# Fitting a helical minibinder to a UPF0033 domain

The surface that this binder covered was a largely nonpolar patch with a charged rim, on a UPF0033 domain-containing protein from a Deltaproteobacteria bacterium. The binder was an 82-residue minibinder that laid its first two helices across the patch.

Target sequence: MGLFKAPPTEEQNTMRSWEVQLQDGTKLVVDNRLDCIGDVCPRPQLKLKKSIKGMDSGEVVEVLINHPPSLETLPVLCPEIGARHLETLMEPNLWKLYIRKD

Starting binder: NSSDDSEEEAYELLLILPYIVKLLARRAKDNPPAKPRVKKLIKELFSDLRKNLSDLSPDSIDIFDEFFKYIQKIVEEAFEDN

On the target, loop residues V40, C41 and P42 led into a helix carrying R43, Q45, L46 and K50. Beside them, H67 preceded a helix presenting P69, E72, T73, V76, L77 and E80. All structures and outcomes described here came from computation, and none was checked by experiment.

Each mutant was made from the current lead, the best design up to that point, and compared with it. Mutations always refer to the binder.

## The margins and faces of helices 1 and 2

The first mutant carried P36H, in helix 2, and the modelled interface deteriorated. Binder P36 had made no lasting contact with the target, and the histidine mutant could not be placed reliably. Proline restricts the backbone and often suits the start of a helix, so the cost may have been structural, but the contacts offered no explanation.

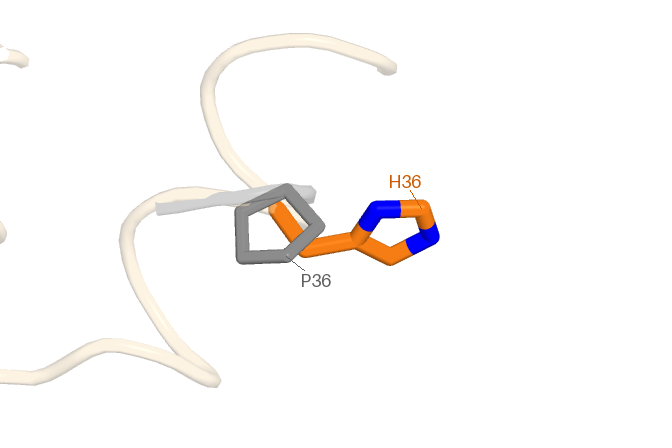
The binder's P36H, with no target residue near enough to draw; close-ups show old side chains in gray, new ones in orange and target residues in blue. Dashes in these pictures mark polar contacts in a single prediction; the text goes by what most predictions agree on, which may be fewer bonds.

D5I, early in helix 1, was expected to hurt. The aspartate had no persistent partner on the target, and with isoleucine the binder's position became uncertain. No lost contact accounted for this, although acidic residues generally favor a helix's N-terminal end.

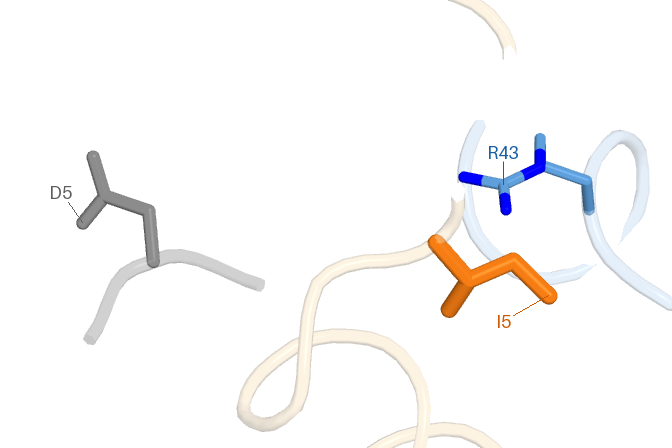
D5I near target R43, with the mutant superimposed on the earlier design's pose.

With R27L and L41A together, predicted affinity fell. Binder R27, in helix 1, had rested against target V76, while L41, in helix 2, had covered target P69 and E72. The mutant had no dependable placement. Alanine would leave much of the leucine's space empty, and replacing arginine removed a charge near an acidic part of the target. Either could have been responsible.

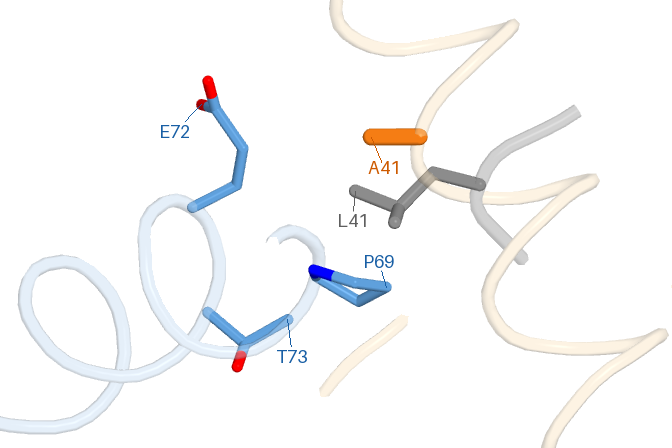
L41A beside target P69, E72 and T73.

Pairing L13M with L41F made the modelled interaction weaker. In helix 1, binder L13 had nestled among target P42, R43 and L46, opposite in the interface from L41's partners P69 and E72. Both replacements were hydrophobic, yet the complex was left unresolved. Shape probably mattered at one or both sites, since methionine is more flexible than leucine and phenylalanine is bulkier.

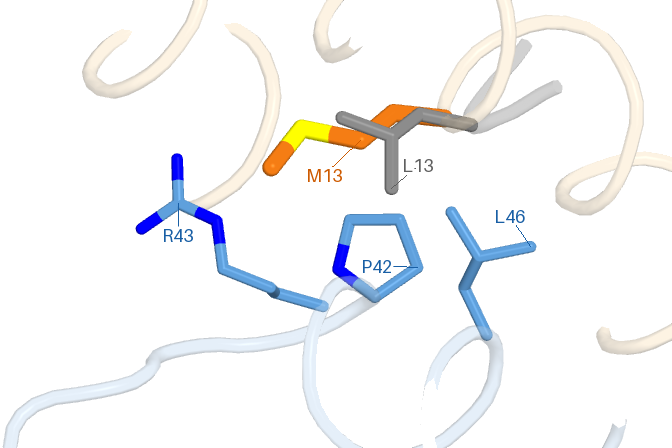
L13M among target P42, R43 and L46.

E8K in helix 1 and K51F in helix 2 were together expected to enhance affinity. Neither position held a stable contact with the target before or after, so the contacts did not explain the gain, and neither mutation could be credited alone. This mutant became the current lead.

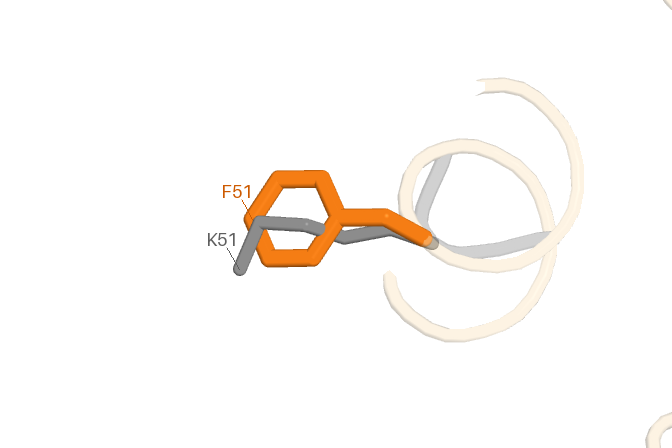
K51F, with no target residue close enough to be shown.

## Around the target's V40 to R43 stretch

Predicted affinity dropped with D48N, in helix 2. The aspartate had lain against target V40 and C41 and formed a hydrogen bond with H67, whereas the asparagine mutant lacked a reliable binding mode. Asparagine is almost the same size, but it loses the charge and trades an accepting oxygen for a donating amino group. That suggested a specific preference for a carboxylate beside the target's histidine.

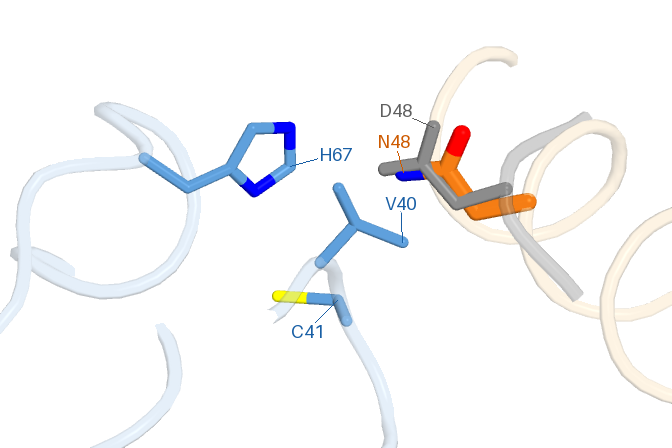
D48N next to target V40, C41 and H67.

The next mutant combined E9Y and L56P, and the modelled interface deteriorated sharply. Binder E9, in helix 1, had formed a salt bridge with target R43, which L56 in helix 2 had only grazed. No trustworthy arrangement remained. Tyrosine cannot supply the negative charge, and proline can break a helix by removing a backbone hydrogen bond, so there were two plausible causes.

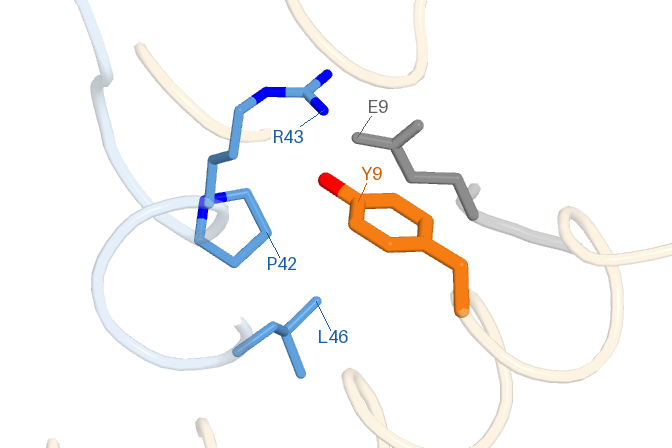
E9Y with target P42, R43 and L46.

L17F, in helix 1, made the modelled interaction much stronger. The leucine had not engaged the target consistently, but the phenylalanine reached target P42. Aromatic rings stack well against proline, and the larger side chain probably filled space that leucine had left open. As a lone mutation, it could take the credit, and it joined E8K and K51F in the current lead.

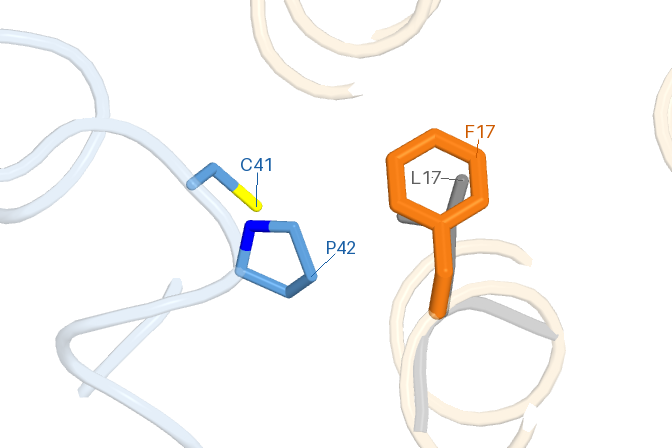
L17F beside target C41 and P42.

## The nonpolar center and its charged border

E12Y with L45V was expected to reduce affinity greatly. Binder E12, in helix 1, had leaned on target L46 and formed a salt bridge with K50. L45, in helix 2, had spanned target C41 and T73. The mutant's placement was unreliable. Tyrosine removed the charge pairing, while valine is shorter than leucine and less comfortable in a helix, and their effects could not be separated.

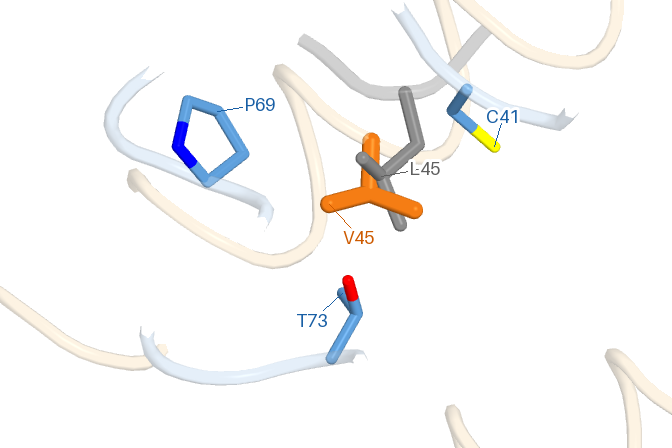
L45V among target C41, P69 and T73.

On its own, L41N sent predicted affinity steeply down. The leucine's contacts with target P69 and E72 gave way to an ill-defined complex. Asparagine has a similar outline but is polar, and probably made a poor cover for the proline ring. Alanine and phenylalanine had also appeared here in weaker mutants, which was consistent with a need for a medium-sized hydrophobic residue, though only this mutant isolated the position.

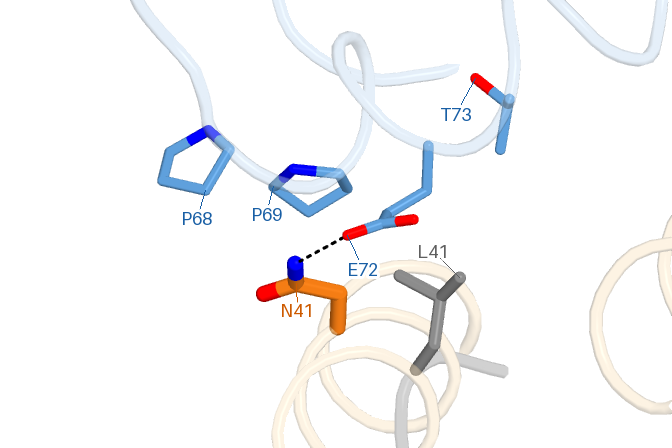
L41N facing target P68, P69, E72 and T73.

When I20E and L45D were combined, the modelled interaction became far weaker. Binder I20, in helix 1, had touched target Q45, T73 and L77, near where L45 met C41 and T73. The mutant found no convincing fit. Both mutations put carboxylates in the middle of the interface, where giving up water without a countercharge would be costly.

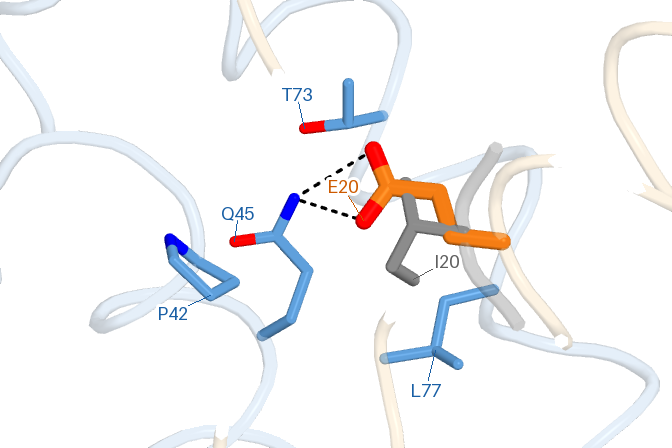
I20E with target P42, Q45, T73 and L77.

E12R plus F17E, both in helix 1, was expected to hurt badly. Binder E12 had contacted target L46 and K50, F17 had covered target P42, and the mutant could not be positioned with any certainty. Arginine would place a positive charge near K50, while glutamate took the aromatic ring away from the proline. Either change, or both, might explain the loss.

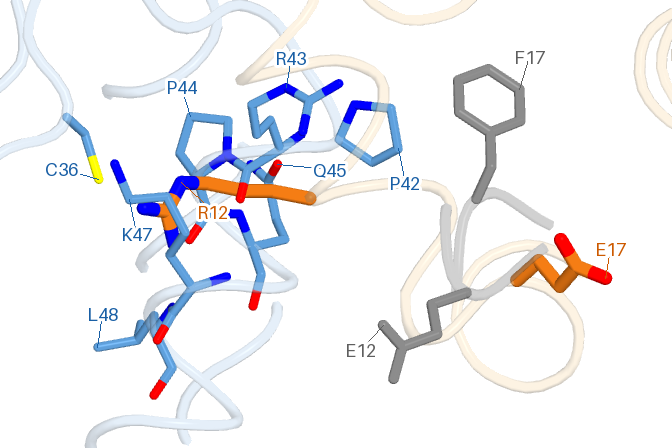
F17E and E12R, superimposed on the earlier design's pose, with target C36, P42, R43, P44, Q45, K47 and L48.

## Helix 1 along the target's helices

With L14M and Y19L, the modelled interface improved. Position 14 made no regular target contact as either residue. Binder Y19 had lain against target L77 and E80 and donated a hydrogen bond to E80, and leucine kept both neighbors without that bond. The hydrogen bond thus seemed dispensable, perhaps because water could replace it. The contacts did not reveal which mutation helped, and both entered the current lead.

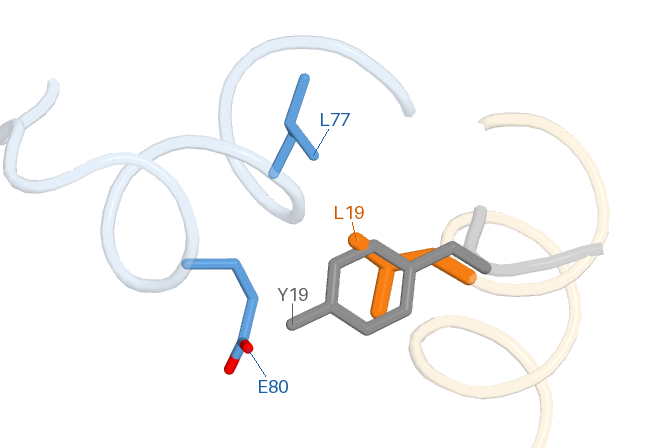
Y19L against target L77 and E80.

I16M left predicted affinity essentially unchanged. The isoleucine had touched target P42 and Q45, and methionine extended this to L46, K49 and L77. Elsewhere, binder F17 gained contact with target C41 and I20 with L77, while L19 lost E80. The longer reach may have been offset by that loss or by the cost of ordering a flexible chain. The mutation was not kept.

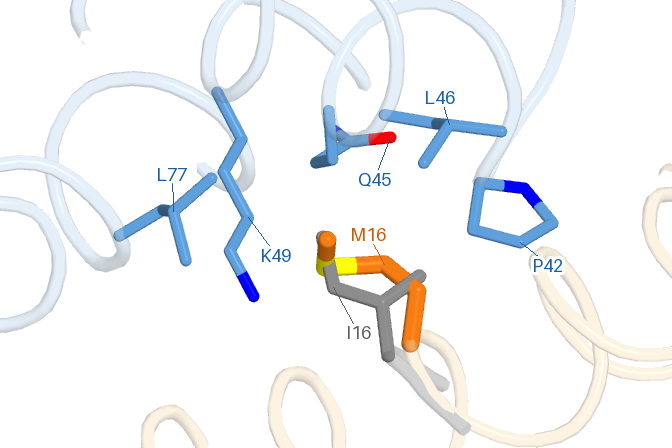
I16M with target P42, Q45, L46, K49 and L77.

Predicted affinity rose with L24Q in helix 1 and I71M in helix 3. Binder L24 had simply rested on target E72, whereas glutamine formed a hydrogen bond to that residue's backbone and touched T73. Binder I20 also gained contact with target C41, and R27 lost V76. Position 71 had no stable target contact in either form. The new hydrogen bond was a plausible source of the gain, though I71M could have acted through the binder's fold. Both were carried forward.

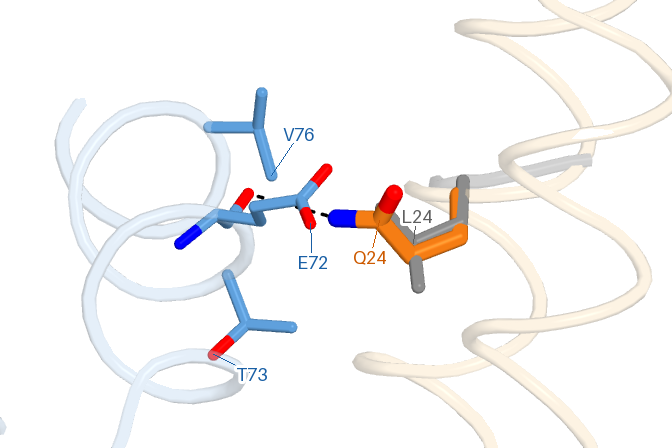
L24Q near target E72, T73 and V76.

Combining I16M with I20V left the modelled interaction about as strong as before. Methionine added target L77 to its position's contacts with P42 and Q45. The shorter valine kept target Q45 and T73 but no longer reached C41 and P42, while binder D48 gained a hydrogen bond to the backbone of C41. These changes may have balanced out, and the current lead stayed in place.

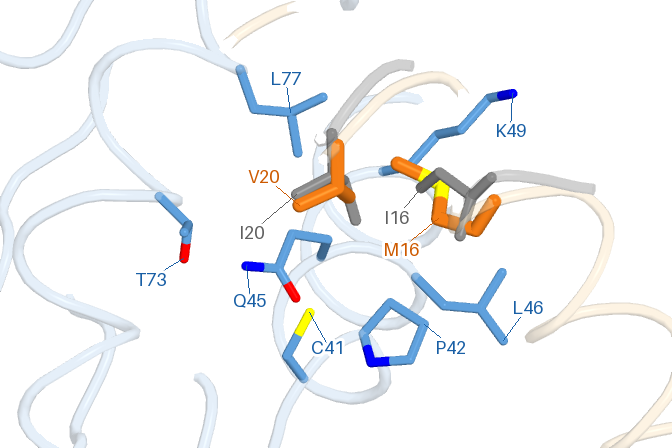
I16M and I20V with target C41, P42, Q45, L46, K49, T73 and L77.

## What this target wants from a binder

The best design carried E8K, L14M, L17F, Y19L, L24Q, K51F and I71M. Its interface was modelled with confidence, and its predicted affinity was far above that of the starting binder.

Final binder: NSSDDSEKEAYELMLIFPLIVKLQARRAKDNPPAKPRVKKLIKELFSDLRFNLSDLSPDSIDIFDEFFKYMQKIVEEAFEDN

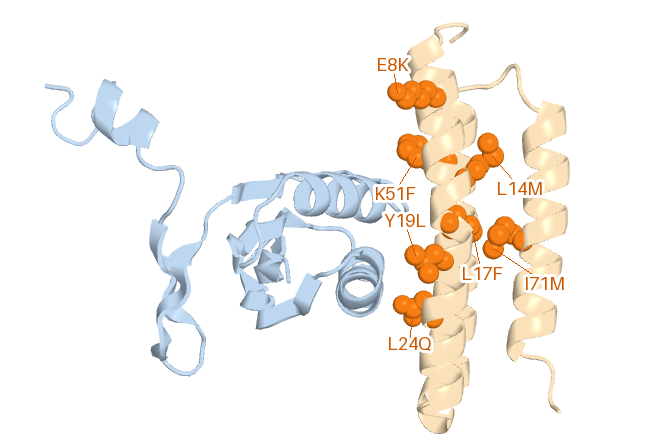
The final complex, with the target in pale blue, the binder in pale orange and side chains that differ from the start as orange spheres.

The predictions favored a hydrophobic center. Binder L13, I16, F17, I20 and L49 surrounded target P42, with the aromatic ring at position 17 giving the clearest single gain. L45 covered target C41 and T73, L41 covered P69, and L19 and L23 lay along L77 and E80. Methionine at position 16, alone or with valine at 20, was tolerated without benefit.

Around that center, the favored design placed matching polar groups: binder E9 against target R43, E12 against K50, R27 and R37 against E72, and D48 against H67. Binder Q24 and N52 bonded to the target's backbone, at E72 and at V40 and C41 respectively.

The predictions argued against asparagine at binder positions 41 or 48 and, on the evidence of paired mutations, against putting charges in the center or removing the acids at 9 and 12. P36 and D5 were also worth keeping despite their lack of lasting target contacts.